Reading a designed binder against a gamma-glutamylcyclotransferase family protein

The target is a gamma-glutamylcyclotransferase family protein from Verrucomicrobiota.

Target sequence: MLIFVYGTLKRDGSNHHWMQGQKFVAEASTEPHYRLYELEGYPGMVSTSDGLSIQGEVWEVDAAGLHRLDLLEDTASGEYVRERLPMQPPFDTQHVEGYRYLLPIDGKKDLGDNWLIDRPF

Starting binder, the first reference: SEFKKLEEELEELIEEYIKKVEEKLEELLNMSEEELFEFFLKLRQEVKKKGREKVDKVGNEEIYNEFKEKWKRRFSEIEYEVFKKNKEKKEKEQ

Backbone model:
Amino acid sequence: MLIFVYGTLKRDGSNHHWMQGQKFVAEASTEPHYRLYELEGYPGMVSTSDGLSIQGEVWEVDAAGLHRLDLLEDTASGEYVRERLPMQPPFDTQHVEGYRYLLPIDGKKDLGDNWLIDRPF
Amino acid sequence: SEFKKLEEELEELIEEYIKKVEEKLEELLNMSEEELFEFFLKLRQEVKKKGREKVDKVGNEEIYNEFKEKWKRRFSEIEYEVFKKNKEKKEKEQ
């Protein structure tokens, strides 16, 4: 499964250890339908009509890795949903999924199109 | 107030998480990568379950969502150090 990551799962990110054993494919960006908002040391990607192309990475993730990511992102409780993302070339013709944030973003900082890796610790 | 007490109880849950990690640290450093993933996913779920139960007694979803963010940050901090130490220990033993 091709998975787009844009936050703490990226290389050098604070949760990148959850990606161990998975295969980096390339840096990538989405179609301009999203914005990132800052949570407590991690971003949430939100769908919006005045959206941007989100910068991130595409990874090839196996079944075990995907199961772990779904649990980590808490998709069962509705914090994130994993869904197909429209991507910019060269991934525009491939099935790529990612995690869209579903909880309220009132009062959160708008980060725009890119989460910069820093050490929130 | 009722909400202040709830917040204190929710903060205590991360301290329980930390204590469980510290009590098992030597064992965690010797675990396989898959065992570490399973341990931390289970431990995260325990905190979320206890937090959900405490919030349901008072009925404040906003507080619960705020604490889910705070917990996730602290989980990542603790896990990062354990995974790093586990990898370092295995490299030294090879």
């Amino acid at each position: 499964m091709l998975i787009f990551v844009y936050g703490t799962l990226k290389r050098d990110g604070s949760n990148h250890h959850w990606m161990q054993g998975q295969k980096f494919v390339a840096e990538a960006s989405t179609e301009p339908h999203y914005r990132l908002y800052e949570l407590e040391g991690y971003p949430g990607m939100v769908s919006t009509s005045d959206g941007l192309s989100i910068q991130g990475e595409v990874w090839e993730v196996d079944a075990a890795g995907l199961h772990r990511l779904d649990l980590l992102e808490d998709t069962a409780s509705g914090e994130y949903v994993r869904e197909r993302l429209p991507m910019q070339p060269p991934f525009d013709t491939q099935h790529v999924e990612g995690y869209r944030y579903l909880l309220p973003i009132d009062g959160k900082k708008d980060l725009g199109d890119n989460w910069l890796i820093d050490r929130p610790f | 107030s009722e909400f202040k007490k709830l917040e204190e109880e929710l903060e205590e849950l991360i301290e329980e998480y930390i204590k469980k990690v510290e009590e098992k640290l030597e064992e965690l450093l010797n675990m396989s990568e898959e065992e570490l993933f399973e341990f931390f996913l289970k431990l995260r779920q325990e905190v979320k379950k206890k937090g959900r139960e405490k919030v349901d007694k008072v009925g404040n979803e906003e507080i619960y969502n705020e604490f889910k963010e705070k917990w996730k940050r602290r989980f990542s901090e603790i896990e990062y150090e354990v995974f790093k130490k586990n990898k370092e220990k295995k490299e030294k033993e090879q």

The structures here, and every verdict on whether a change strengthens, weakens or preserves binding, are computed, not measured.

1. Statement: isoleucine in place of Phe37, together with isoleucine in place of Glu77, would impair recognition of the target. True? In the binder's helix 2, Phe37 lies against the target's Trp18 and Arg68; in helix 3, Glu77 rests on the target's Phe121. Result: Not true; predicted recognition stays about level, and the reference is unchanged. Ile37 keeps both neighbors and also reaches the target's Gln20, while Ile77 stays on Phe121. A likely reason is that isoleucine is still greasy enough for these surfaces.

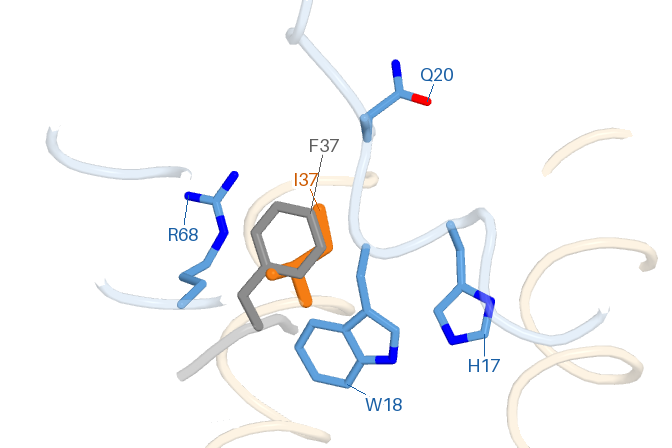
Isoleucine in place of the binder's Phe37 (old side chain gray, new one orange), with the target's His17, Trp18, Gln20 and Arg68 in blue. Throughout, dashed lines are the polar contacts of just the one model drawn; the text goes by what most predictions agree on, which may be fewer bonds.

2. Does a variant with serine in place of Glu33 and tryptophan in place of Glu77 leave the binding affinity of the binder intact? Glu33, in helix 2, sits against the target's Gln20, and Glu77 touches the target's Phe121. Result: Yes, predicted affinity is roughly intact, and the reference stays as it was. Ser33 hydrogen-bonds to Gln20, while Trp77 finds no lasting partner. Serine's polar group plausibly suits the polar Gln20, which may help offset what is lost at Phe121.

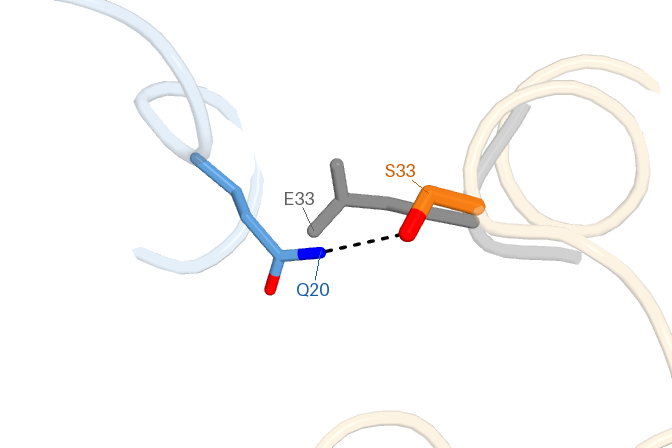
Serine in place of the binder's Glu33, near the target's Gln20.

3. In a hypothetical where the reference acquires alanine in place of Lys72, which direction would binding move? Lys72, in helix 3, touches the target's Tyr42 and forms a salt bridge with the target's Glu79. Result: Upward, by prediction, and Ala72 joins the reference. Yet Ala72 has no steady partner, and the neighboring Glu69 loses its contacts with the target's Leu39 and Tyr42 and its hydrogen bond to the backbone of Glu40. Phe83 does gain Gln20, but the contacts do not really explain the improvement.

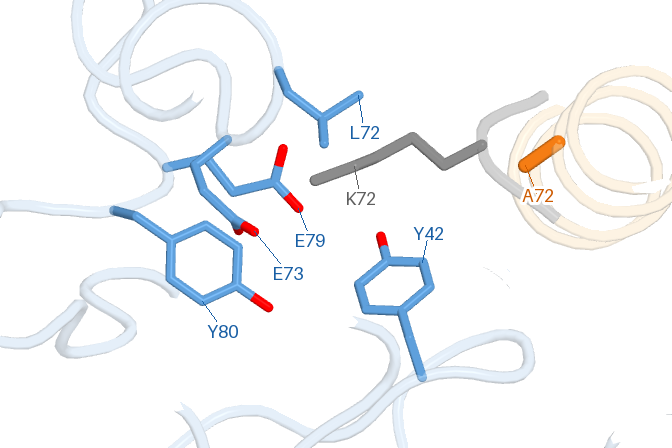
Alanine in place of the binder's Lys72, with the target's Tyr42, Leu72, Glu73, Glu79 and Tyr80.

4. Statement: leucine in place of Lys68 would impair recognition of the target. True? Lys68, in helix 3, forms a salt bridge with the target's Glu79. Result: True, recognition is predicted to be impaired, so Lys68 stays. Leu68 makes no steady contact. Leucine carries no charge, so it cannot pair with the acidic Glu79, which probably accounts for at least part of the loss.

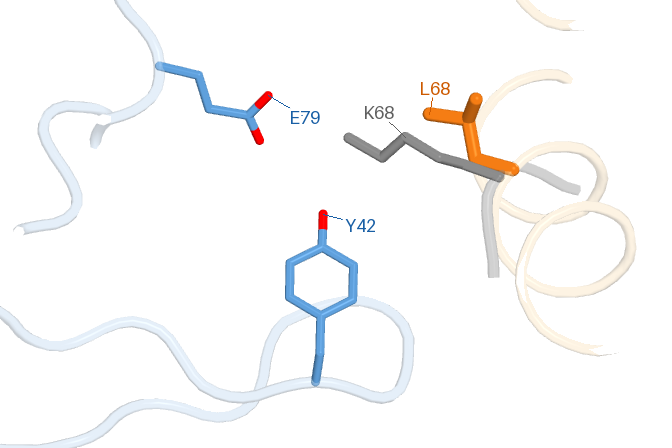
Leucine in place of the binder's Lys68, with the target's Tyr42 and Glu79.

5. Does a variant with alanine in place of Glu69, leucine in place of Glu77 and histidine in place of Glu79 leave the binding affinity of the binder intact? All three sit in helix 3. Glu69 touches the target's Glu40, Glu77 touches Phe121, and the binder's Glu79 contacts and hydrogen-bonds to the target's His17 and Trp18. Result: No, predicted affinity drops sharply, and none of the mutations is kept. The model settles on no reliable arrangement, so new contacts cannot be read, nor can the blame be divided among the three.

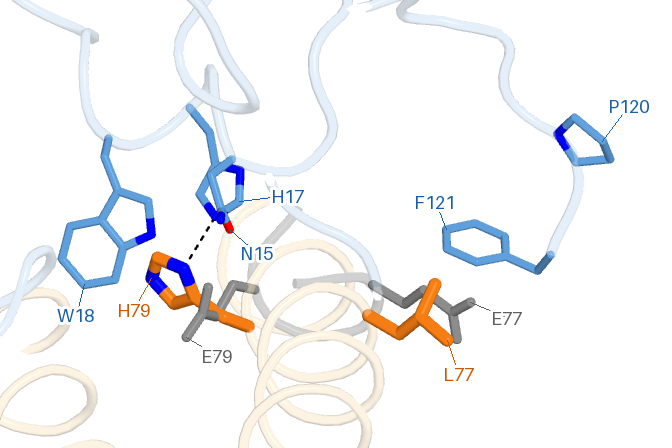
Histidine in place of the binder's Glu79 and leucine in place of Glu77, with the target's Asn15, His17, Trp18, Pro120 and Phe121.

6. In a hypothetical where the reference acquires arginine in place of Lys48 and phenylalanine in place of Tyr80, which direction would binding move? Lys48, in helix 2, forms a salt bridge with the target's Asp74; Tyr80, in helix 3, lies against the target's Arg119 and Phe121. Result: Downward, by prediction, and the reference is unchanged. Arg48 keeps the salt bridge, and Phe80 keeps Phe121 but loses Arg119. Glu69 even gains a salt bridge with the target's Lys108. Losing tyrosine's hydroxyl may matter, but the pair was not separated.

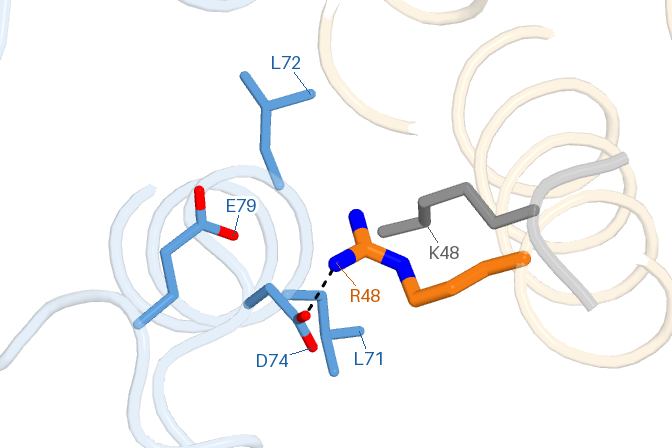
Arginine in place of the binder's Lys48, with the target's Leu71, Leu72, Asp74 and Glu79.

7. Statement: leucine in place of Glu77, together with asparagine in place of Phe83, would impair recognition of the target. True? Glu77 touches the target's Phe121, and Phe83, further along helix 3, lies against the target's His17 and Gln20. Result: True, recognition is predicted to be badly impaired, and both residues are retained. No trustworthy pose emerges to show new contacts. Asparagine is smaller and lacks an aromatic ring, so it may cover His17 poorly, though Leu77 could share the blame.

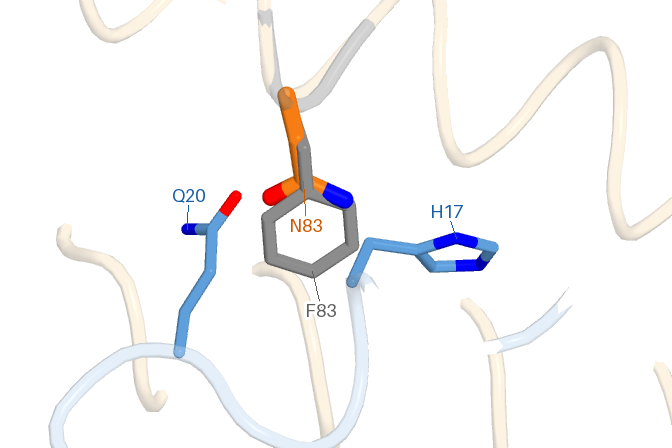
Asparagine in place of the binder's Phe83, the variant laid onto the earlier design's pose, with the target's His17 and Gln20.

8. Does a variant with aspartate in place of Glu33, isoleucine in place of Leu41 and isoleucine in place of Glu79 leave the binding affinity of the binder intact? Glu33 hydrogen-bonds to the target's Gln20. Leu41, in helix 2, nestles among the target's Trp18, Arg68 and Leu71. The binder's Glu79 contacts and hydrogen-bonds to His17 and Trp18. Result: No, predicted affinity falls steeply, and the reference stands. Again the modelled pose is unreliable. Isoleucine's side chain cannot hydrogen-bond as Glu79's does, which may contribute, but the three changes cannot be untangled.

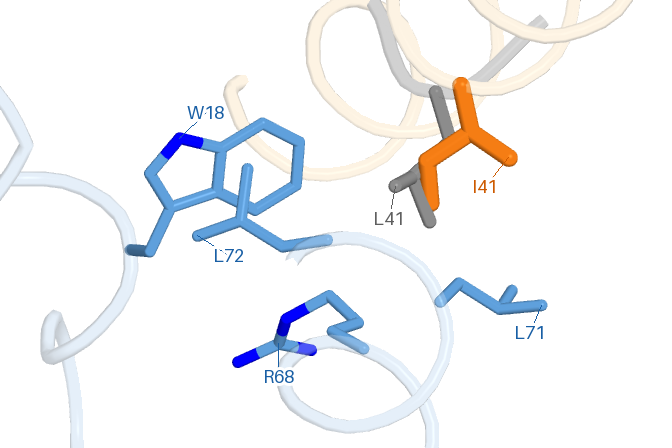
Isoleucine in place of the binder's Leu41, with the target's Trp18, Arg68, Leu71 and Leu72.

9. In a hypothetical where the reference acquires isoleucine in place of Glu69 and arginine in place of Ala72, which direction would binding move? Glu69 touches the target's Glu40, and Ala72 has no steady partner. Result: Upward, by prediction, and both mutations enter the reference. The pose shifts. Ile69 now meets the target's Leu39, Glu40 and Tyr42, and its backbone hydrogen-bonds to Tyr42. Arg72 lies on Tyr42, forms a salt bridge with the target's Glu73 and hydrogen-bonds to the backbone of the target's Leu72. Positive arginine plausibly suits this acidic patch, but the gain belongs to the pair.

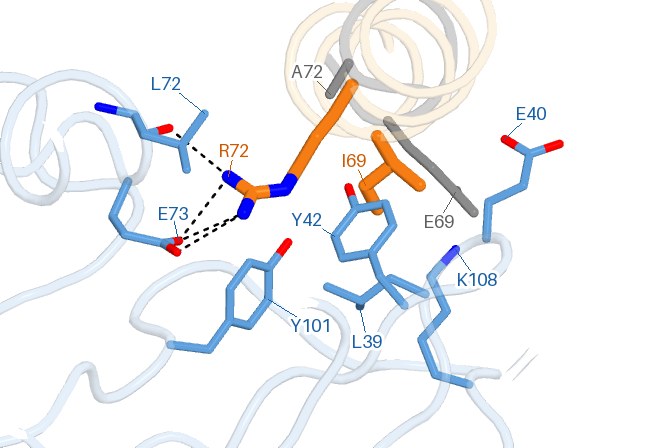
Isoleucine in place of the binder's Glu69 and arginine in place of Ala72, the old binder laid onto the new pose, with the target's Leu39, Glu40, Tyr42, Leu72, Glu73, Tyr101 and Lys108.

10. Statement: tryptophan in place of Glu79 would impair recognition of the target. True? In the shifted pose, the binder's Glu79 only grazes the target's His17 and Trp18. Result: True, recognition is predicted to be severely impaired, and Glu79 is kept. Trp79 lies against the target's Asn15 and Trp18, so it touches the target more firmly, yet the variant fares much worse. Tryptophan's bulk may be hard to accommodate here; the contacts alone do not settle it.

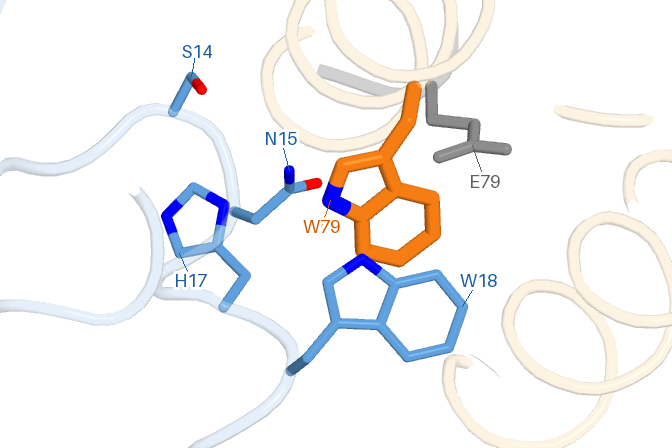
Tryptophan in place of the binder's Glu79, with the target's Ser14, Asn15, His17 and Trp18.

11. Does a variant with tryptophan in place of Phe37, phenylalanine in place of Leu41 and tyrosine in place of Phe83 leave the binding affinity of the binder intact? Phe37 touches the target's His17, Trp18 and Arg68; Leu41 touches Trp18, Arg68, Leu71 and Leu72; Phe83 touches His17. Result: No, predicted affinity drops heavily, and none is adopted. Trp37 loses His17, and Phe41 keeps only Leu71. Tyr83 keeps His17 and adds a hydrogen bond to Gln20. The larger ring at position 41 may fit less well, but the mutations came together.

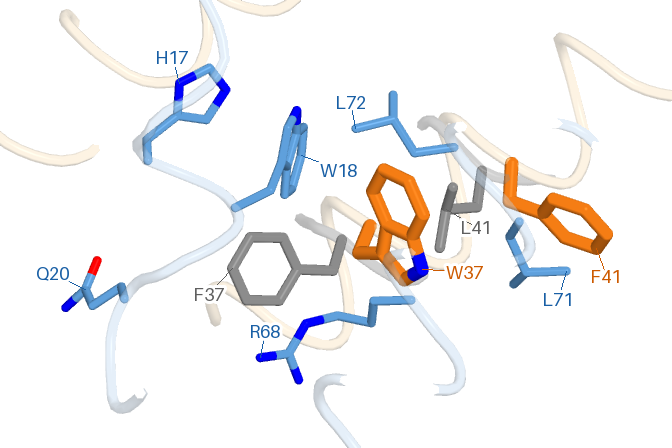
Tryptophan in place of the binder's Phe37 and phenylalanine in place of Leu41, with the target's His17, Trp18, Gln20, Arg68, Leu71 and Leu72.

12. In a hypothetical where the reference acquires glutamine in place of Arg73 and methionine in place of Tyr80, which direction would binding move? Arg73, in helix 3, lies against the target's Glu40; Tyr80 touches the target's Ser14, His17 and Phe121. Result: Downward, by prediction, and the reference is unchanged. The pose shifts, Gln73 turns up against Phe121, and Met80 keeps Ser14 and His17 but loses Phe121. Methionine lacks tyrosine's aromatic ring, a possible reason, though the two effects remain mixed.

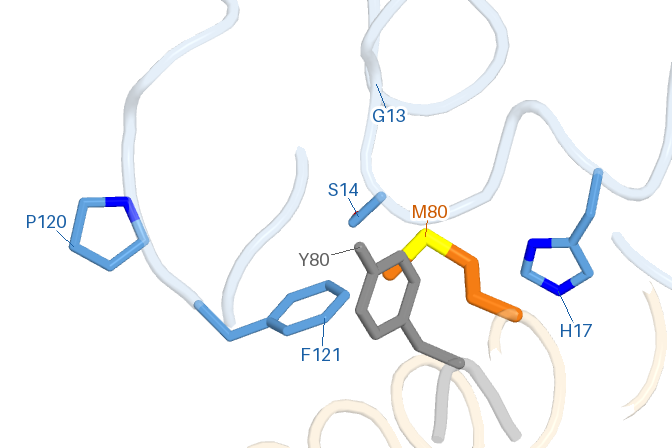
Methionine in place of the binder's Tyr80, with the target's Gly13, Ser14, His17, Pro120 and Phe121.

13. Statement: lysine in place of Glu7 would impair recognition of the target. True? Glu7 is in helix 1 and has no steady contact with the target. Result: True, recognition is predicted to be impaired, and Glu7 stays. Lys7 does not touch the target either. Elsewhere, salt bridges from the binder's Lys48 to the target's Glu79 and from the binder's Glu66 to Lys108 disappear, while Arg44 gains contacts. How a change at position 7 leads to this is not clear from the contacts.

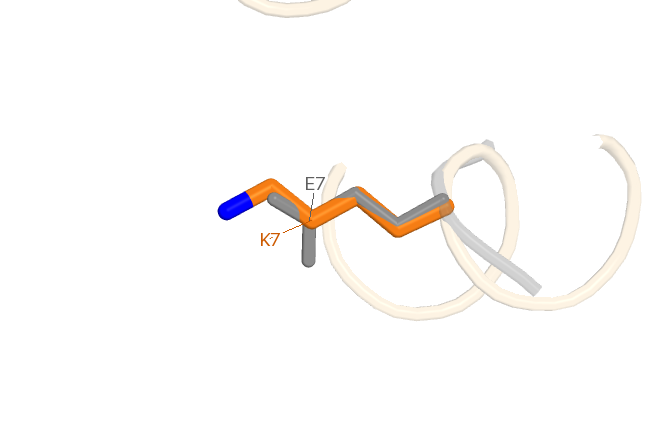
Lysine in place of the binder's Glu7, the old binder laid onto the new pose, with no target residue close enough to be drawn.

14. Does a variant with methionine in place of Leu41 leave the binding affinity of the binder intact? Leu41 touches the target's Trp18, Arg68, Leu71 and Leu72. Result: No, predicted affinity drops by a wide margin, and Leu41 is retained. Met41 keeps Trp18, Leu71 and Leu72 but loses Arg68. Ile69's backbone hydrogen bond to Tyr42 and Lys48's salt bridge with the target's Glu79 also go. Methionine is more flexible than leucine, so it may hold this spot less firmly.

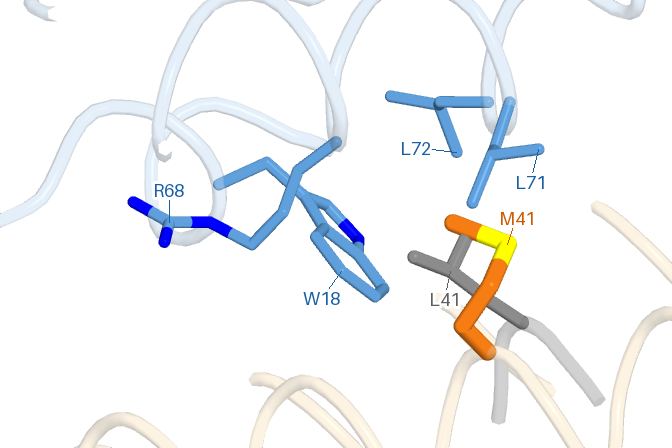
Methionine in place of the binder's Leu41, with the target's Trp18, Arg68, Leu71 and Leu72.

15. In a hypothetical where the reference acquires isoleucine in place of Glu33, aspartate in place of Glu38 and phenylalanine in place of Trp71, which direction would binding move? Glu33 sits against the target's Gln20; Glu38, in helix 2, and Trp71, in helix 3, have no steady partners. Result: Upward, by prediction, and all three mutations enter the reference. Ile33 stays on Gln20, and the other two still touch nothing steadily. Arg72 gains a hydrogen bond to the backbone of the target's Glu73, while Lys48 loses its salt bridge with Glu79. These contacts do not show which mutation helps.

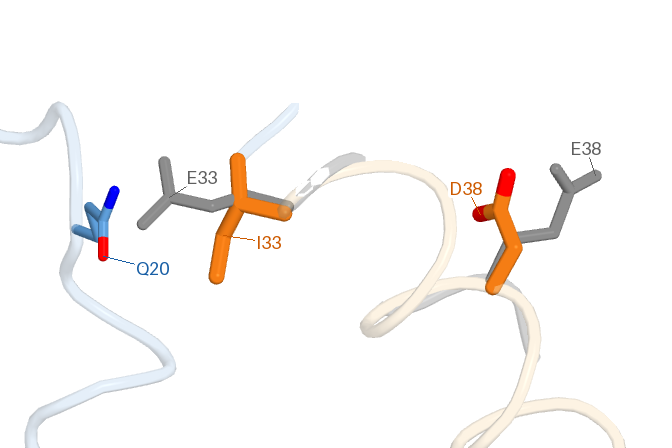
Isoleucine in place of the binder's Glu33 and aspartate in place of Glu38, near the target's Gln20.

16. Statement: serine in place of Ile33, together with tryptophan in place of Glu79, would impair recognition of the target. True? Ile33 touches the target's Gln20, and the binder's Glu79 lightly brushes Asn15, His17 and Trp18. Result: True, recognition is predicted to be severely impaired, and neither mutation is kept. Ser33 hydrogen-bonds to Gln20, Trp79 lies on His17 and Trp18, and Arg44 gains a salt bridge with the target's Glu79. Since Trp79 alone was just as unwelcome in an earlier reference, it is the likelier culprit.

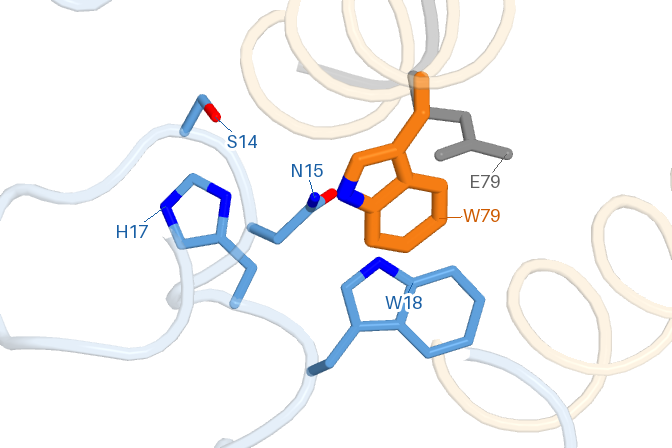
Tryptophan in place of the binder's Glu79, with the target's Ser14, Asn15, His17 and Trp18.

The best design overall is the reference from variant 15. It differs from the start by Ile33, Asp38, Ile69, Phe71 and Arg72, and is predicted to bind far better.

Final binder: SEFKKLEEELEELIEEYIKKVEEKLEELLNMSIEELFDFFLKLRQEVKKKGREKVDKVGNEEIYNEFKIKFRRRFSEIEYEVFKKNKEKKEKEQ

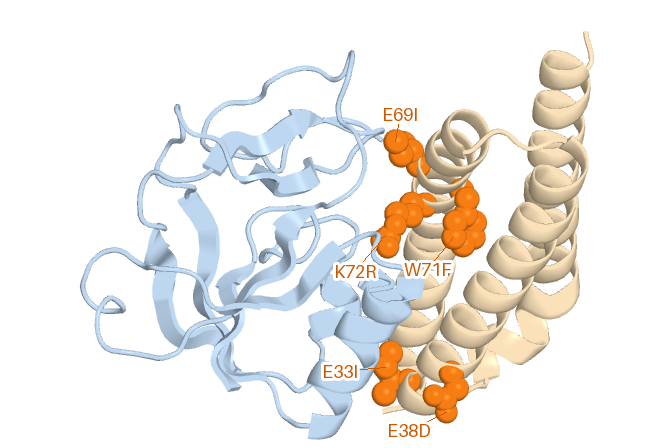
The whole final complex, target pale blue and binder pale orange, with the side chains that differ from the start as orange spheres.

What this target wants from a binder

The predictions favor a greasy stretch on helix 2, where Phe37, Phe40 and Leu41 cover the target's Trp18, Arg68 and Leu71. Leu41 looks the most demanding: methionine alone costs a great deal, and isoleucine and phenylalanine appear only in failing groups. Position 37 seems to tolerate isoleucine.

Around the target's acidic Asp74, Glu73 and Glu79, they favor positive side chains: Lys48, Lys68 and Arg72. Charge alone is not enough, since alanine outdoes lysine at position 72 before arginine arrives there alongside Ile69. That isoleucine suits the patch formed by the target's Leu39, Glu40 and Tyr42.

At the far end of helix 3, keeping Glu79, Tyr80 and Phe83 is the safer course. Tryptophan at 79 is the clearest thing to avoid; the evidence at 80 and 83 comes only from combined mutations. Position 33 accepts serine or isoleucine beside Gln20. Position 77 tolerates isoleucine or tryptophan in level-scoring pairs, while leucine appears only in failing groups. Finally, Glu7 is a reminder that a residue away from the interface can still matter.